The target was the phosphohistidine phosphatase SixA.

Target sequence: MRLYLVQHGKSLSEAEDPRRPLSPEGREETQRMADWLRELGIRVPEIWHSTKLRARETAEILAEALGARTVEKEGLAPLDDPLPVAEVLKDRAEDLLIAGHLPFLSRLTSLLLTGDPEKEVVKFRFSGCLALLREDFWRMDWFLKPELRR

Starting minibinder sequence: MIKEEDNVILILQVPLPGGRKAYAVLFLSEGELKAALLETDAEGNVLTYSEGSSKEEVEKLLAKFASANPKPSEEALRVMMFEYDKLSEELAAQ

Folding the sequences together gives this model.
Amino acid sequence: MRLYLVQHGKSLSEAEDPRRPLSPEGREETQRMADWLRELGIRVPEIWHSTKLRARETAEILAEALGARTVEKEGLAPLDDPLPVAEVLKDRAEDLLIAGHLPFLSRLTSLLLTGDPEKEVVKFRFSGCLALLREDFWRMDWFLKPELRR
Amino acid sequence: MIKEEDNVILILQVPLPGGRKAYAVLFLSEGELKAALLETDAEGNVLTYSEGSSKEEVEKLLAKFASANPKPSEEALRVMMFEYDKLSEELAAQ
Repeated sequence: MRLYLVQHGKSLSEAEDPRRPLSPEGREETQRMADWLRELGIRVPEIWHSTKLRARETAEILAEALGARTVEKEGLAPLDDPLPVAEVLKDRAEDLLIAGHLPFLSRLTSLLLTGDPEKEVVKFRFSGCLALLREDFWRMDWFLKPELRR
Repeated sequence: MIKEEDNVILILQVPLPGGRKAYAVLFLSEGELKAALLETDAEGNVLTYSEGSSKEEVEKLLAKFASANPKPSEEALRVMMFEYDKLSEELAAQ
């Protein structure tokens, strides 16, 4: 089972827009990641995202490129406990992408790979994609930052 | 060796026996696209390191990485070659 974890794209500050949508830069970087994944033939049936607008918009861009449906999920907010999601993923057979936030994604990754959500093992980037693989156990497969743009 | 100021773009990982890990890394150093193959112990200390910048050198590093036991995933290997070719083209166009 393959799990892809994407930190939402760069977003406007609360002062700029209280809903904090993706910034123009965040949208562009997310689109480039989405196109890159599509060209590689990476596909998932579903993309889960949090209730935050920046996560929904990130998921929508990725879903269009990957032919996925978006699914809004409770329990994916930045400070939510990763354990309930880790338990759901333990026996999941279908590949999945989660568009979410730090520290949640980092804590979920650390929990899956080491059993300790507080042991940092990967530094995420806005619109970056981490691929995890579960066979008998979870392992990191690859991590890609958005393309060379500053 | 990969420097702190270098821009690491892509990291592939394979677990090795005894908690060791092998990595294939694509990075930009002083405007040059390079690949590195490295192995660490369980604590993350670098045990071996090699790098290359020409397409031939990168292909040799990846062939060595692909021969790891257990082997890297097919997706990881495809990701590396695709990204290397794509970035090489983009840099040549600048």

Nothing here was measured in a laboratory: the structures and outcomes alike are computed predictions.

## Mutant N7D

The first mutation was N to D at position 7, in the binder's first strand, where N7 hydrogen-bonded to the target's K145. The mutant came out level with the starting design in the prediction and was not kept. D7 formed a salt bridge with the same lysine, apparently exchanging one polar contact for another of similar worth.

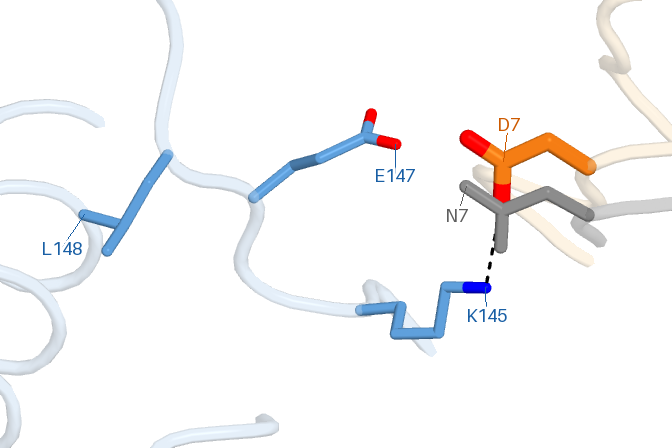
N7D beside the target's K145, E147 and L148, with the old side chain gray, the new one orange and target residues blue. Here and below, any dashes link polar atoms that lie close in one sampled model; some don't hold up in repeat predictions, and the text doesn't count them.

## Mutant S73Y

In a binder loop, S to Y at position 73 replaced a serine that hydrogen-bonded to the target's D141. This mutant came out far behind in the prediction, and the starting design stood. It could not be placed reliably on the target. Tyrosine retains a hydroxyl but carries it on a large ring, which probably did not fit where serine had.

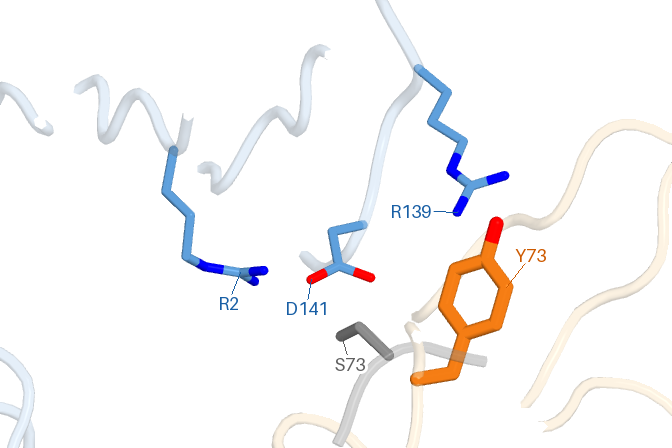
S73Y laid onto the earlier design's pose, with the target's R2, R139 and D141.

## Mutant V14I

The mutation V to I at position 14 enlarged a first-strand residue that had no consistent contact with the target. The mutant came out ahead in the prediction and became the best design so far. I14 made no lasting target contact either. Elsewhere, the binder's I11 gained packing against the target's F143, while the binder's K86 lost its salt bridge to the target's E39. These shifts did not clearly explain the gain.

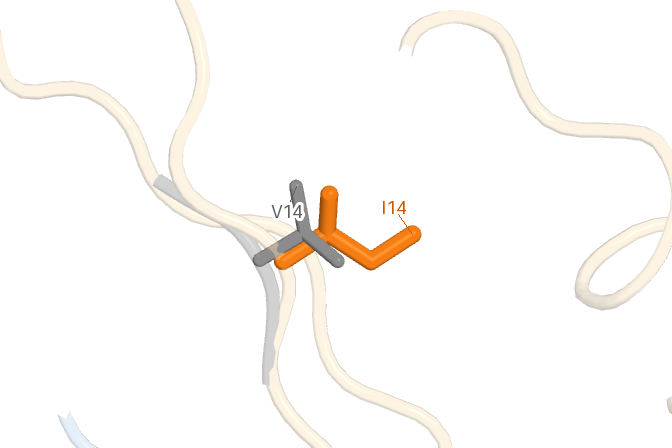
V14I, with no target residue close enough to draw.

## Mutant A76F

In the binder's second helix, A to F at position 76 replaced a residue that only grazed the target's D141 and W142. The prediction put this mutant far behind the best design so far, and alanine stayed. No dependable arrangement of the complex emerged. Alanine's light contact probably marked a narrow gap with too little room for a phenyl ring.

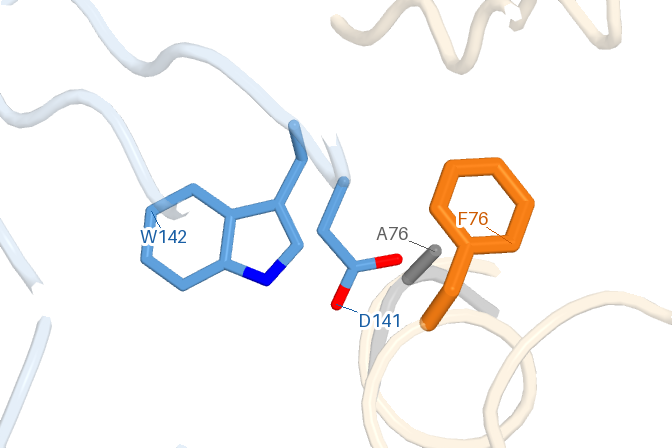
A76F beside the target's D141 and W142.

## Mutant E57K

The mutation E to K at position 57 reversed a charge in the binder's first helix, at a residue with no regular target contact. The result was a tie with the best design so far in the prediction, so E57 remained. K57 also stayed clear of the target, which probably explained the tolerance. The hydrogen bond from the binder's N7 to the target's K145 disappeared without evident cost.

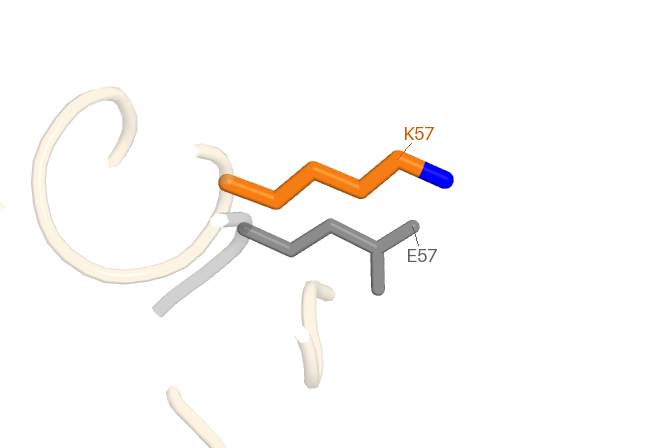
E57K, with no target residue near enough to show.

## Mutant V79E

V79, in the binder's second helix, rested against the target's L40 and W142. With V to E at position 79, the mutant came out far behind the best design so far in the prediction and was discarded. Its position on the target was uncertain. Pressing a carboxylate against these hydrophobic side chains would probably strip it of water without supplying a compensating partner.

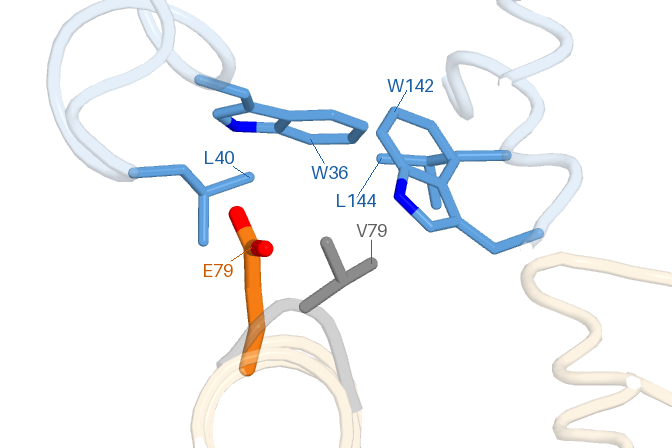
V79E laid onto the earlier design's pose, with the target's W36, L40, W142 and L144.

## Mutant V79Q

The mutation V to Q at position 79 put a neutral amide in place of the same valine against the target's L40 and W142. This mutant also fell far behind in the prediction, leaving V79 in the best design so far. Again, no trustworthy complex was modelled. Charge alone therefore seemed an insufficient explanation: both replacements were longer and more polar than valine, and the site probably favored a compact hydrophobic group.

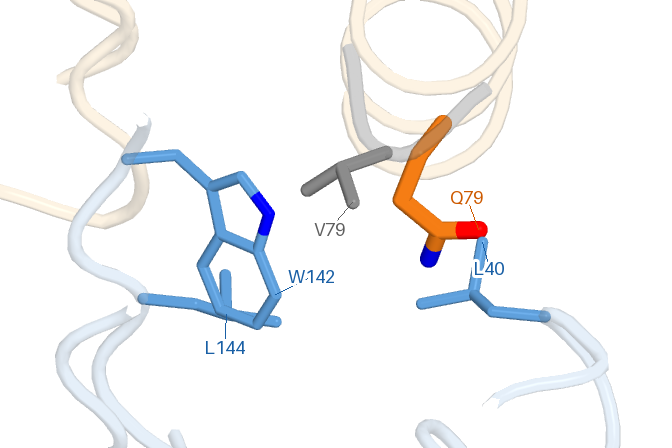
V79Q laid onto the earlier design's pose, with the target's L40, W142 and L144.

## Mutant E83M

One helical turn further along the binder, E83 lay against the target's L144. The mutation E to M at position 83 came out ahead in the prediction and joined I14 in the best design so far.

M83 packed against both W36 and L144 of the target. Its flexible, nonpolar side chain probably suited that surface better than a charged one, and it removed a negative charge that had sat near the target's E147 in the starting design. The binder's N7 also gained hydrogen bonds to the backbone of the target's E147 and L148, along with packing against R150. The binder's I11 lost its packing against the target's F143.

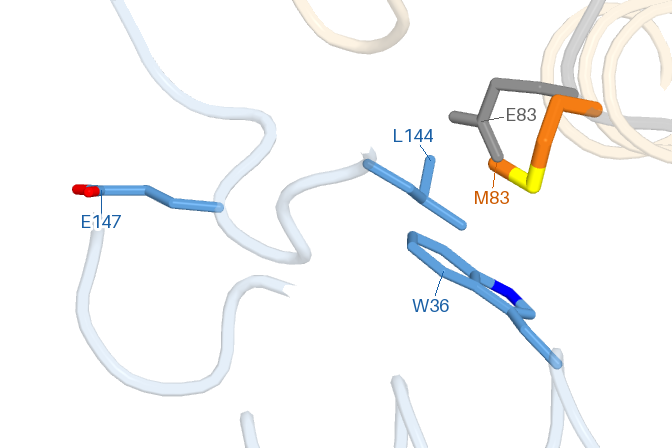
E83M beside the target's W36, L144 and E147.

## Mutant E75H

The mutation E to H at position 75 altered a well-connected residue in the binder's second helix. E75 packed against the target's R2, Y4, I42 and W142, formed a salt bridge with R2 and hydrogen-bonded to Y4 and W142, while lying near the similarly charged D141. In the prediction, the mutant came out even with the best design so far and was not adopted.

H75 retained packing against R2, I42 and W142 and the hydrogen bond to W142. Relief from repulsion by D141 may have offset losing the salt bridge and the Y4 contacts. Elsewhere, the binder's P15 and F82 lost packing against the target's R139 and W36, respectively.

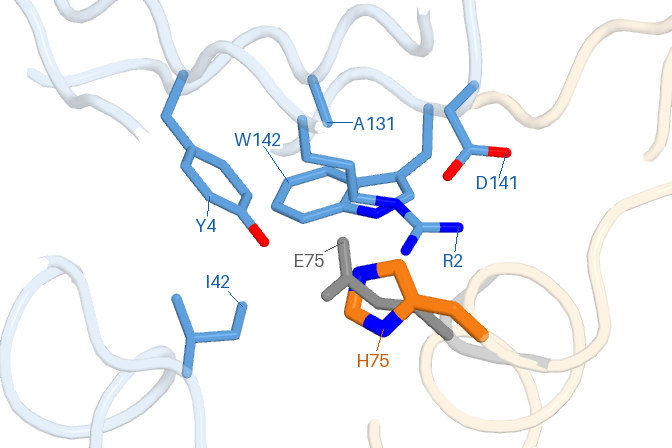
E75H among the target's R2, Y4, I42, A131, D141 and W142.

## Mutant L10V

In the binder's first strand, L to V at position 10 shortened a side chain that packed against the target's L144. The mutant came out neither ahead nor behind in the prediction, so the best design so far kept L10. V10 only brushed the target's F143 and L144. New packing of the binder's A76 and K86 against the target's W142 and W36, respectively, may have compensated.

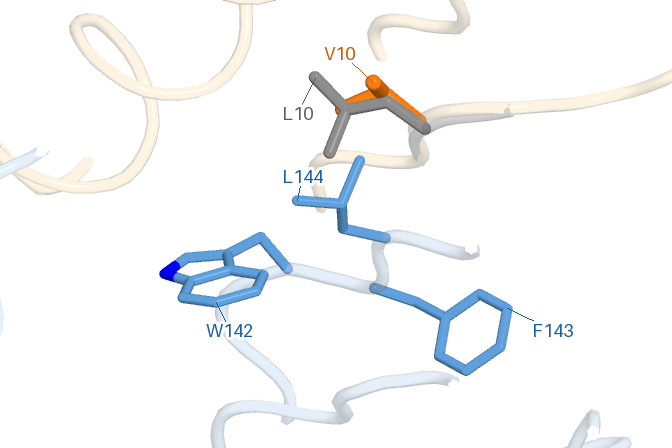
L10V beside the target's W142, F143 and L144.

## Mutant E5Q

The mutation E to Q at position 5 neutralized a binder loop residue that lightly touched the target's R150. The prediction did not separate this mutant from the best design so far, and E5 stayed. Q5 had no persistent target contact, suggesting that the original touch contributed little.

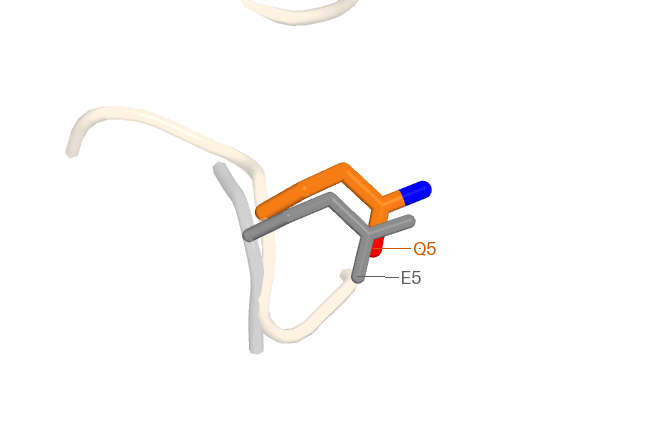
E5Q, with no target residue close enough to draw.

## Mutant M83K

The binder's M83 lay against the target's W36 and L144. With M to K at position 83, the mutant came out behind the best design so far in the prediction, and methionine was retained.

K83 still reached both residues, but the binder's N7 lost its hydrogen bonds to the backbone of the target's E147 and L148, and the binder's I9 lost packing against L148. Methionine had now outperformed residues of both charges, suggesting that this surface preferred a nonpolar side chain even with the acidic E147 nearby.

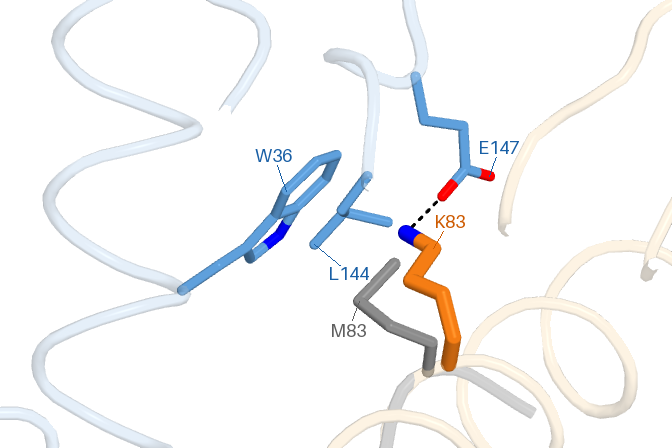
M83K beside the target's W36, L144 and E147.

## Mutant P15L

P15, in the binder's first strand, leaned against the target's R139. The mutation P to L at position 15 came out level with the best design so far in the prediction and was not carried forward. L15 packed against the target's F137 instead, apparently an even trade.

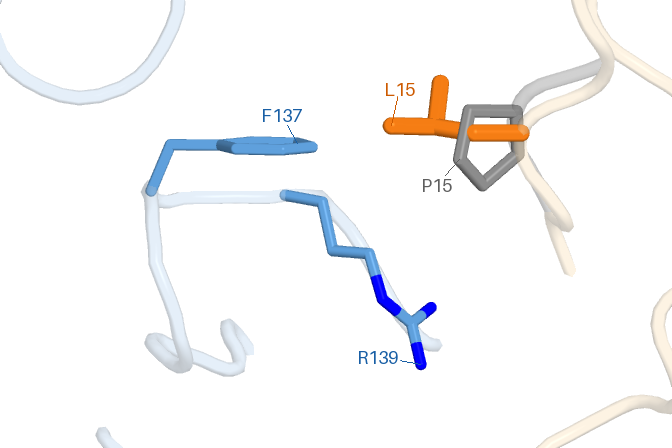
P15L beside the target's F137 and R139.

## Mutant D6R

The mutation D to R at position 6 reversed the charge of a binder loop residue that skimmed the target's R150. It made no clear difference in the prediction, and the best design so far kept D6. R6 made no sustained target contact, and the binder's N7 lost its hydrogen bond to the target's E147 backbone. This loop's charge seemed to matter little.

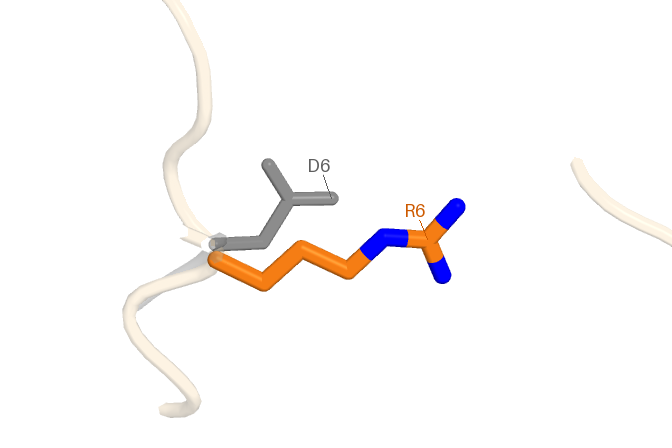
D6R, with no target residue near enough to show.

## Mutant N7D with I14 and M83

The mutation N to D at position 7 returned in a changed setting. The binder's N7 now hydrogen-bonded to the target's K145 and the backbone of E147, L148 and R149, and packed against R150. The mutant again came out even with the best design so far in the prediction, so N7 remained.

D7 formed a salt bridge with K145 and both hydrogen-bonded to and packed against R149. Elsewhere, the binder's K86 gained packing against the target's W36, and the binder's E90 a salt bridge with the target's R32. These gains may have balanced the lost backbone bonds.

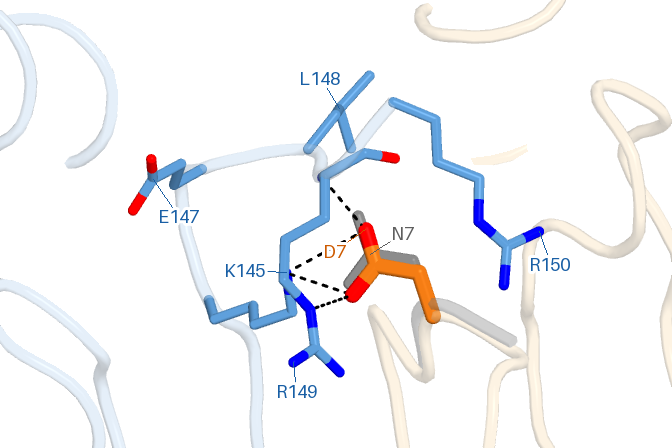
N7D beside the target's K145, E147, L148, R149 and R150.

## Mutant F82I

In the binder's second helix, F to I at position 82 replaced a ring that lay across the target's W36, E39 and L40. The mutant finished level with the best design so far in the prediction and was not kept.

Of those partners, I82 retained only L40. The binder's M83 and K86 picked up packing against the target's L40 and W36, respectively, perhaps covering for the missing ring. The binder's N7 and L87 lost packing against the target's R150 and L148, respectively.

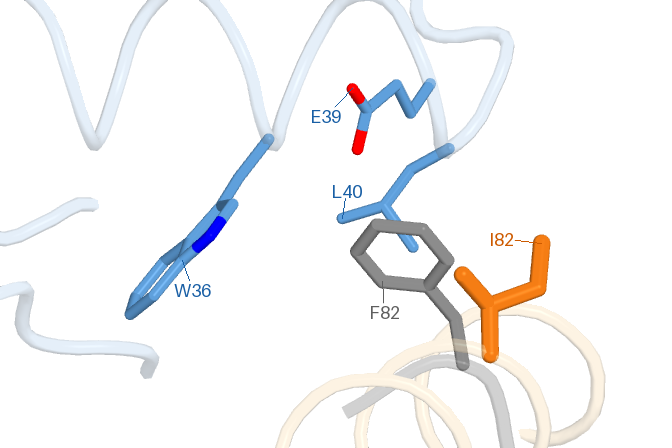
F82I beside the target's W36, E39 and L40.

## What the predictions favored

The best design overall carried V14I and E83M and came out far ahead of the starting design in the prediction, with a confidently modelled interface.

Final sequence: MIKEEDNVILILQIPLPGGRKAYAVLFLSEGELKAALLETDAEGNVLTYSEGSSKEEVEKLLAKFASANPKPSEEALRVMMFMYDKLSEELAAQ

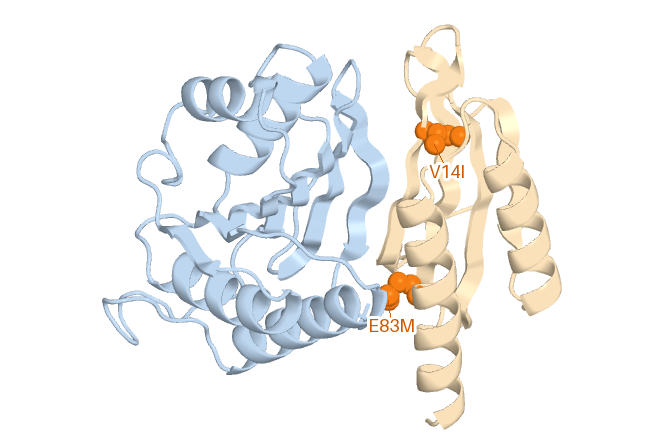
The final complex, with the target pale blue, the binder pale orange and side chains that differ from the start as orange spheres.

A strand and a helix carried the modelled interface. The binder's I9, I11 and Q13 paired backbone to backbone with the target's K145, F143 and D141, although none of these binder positions was mutated. The binder's second helix covered a hydrophobic surface formed by the target's W36, L40, W142 and L144.

On that helix, the predictions favored compact, nonpolar valine at position 79 and uncharged methionine at 83. They also favored small residues at binder positions 73 and 76, near the target's D141, and isoleucine over valine at 14 for reasons that remained unclear. Binder positions 7 and 75 each accepted an alternative hydrogen-bonding residue, 10 and 82 accepted smaller hydrophobic ones, and 5, 6, 15 and 57 tolerated the changes tried. The features to avoid, according to the predictions, were aromatic bulk at 73 or 76, a longer polar side chain at 79, and either charge at 83.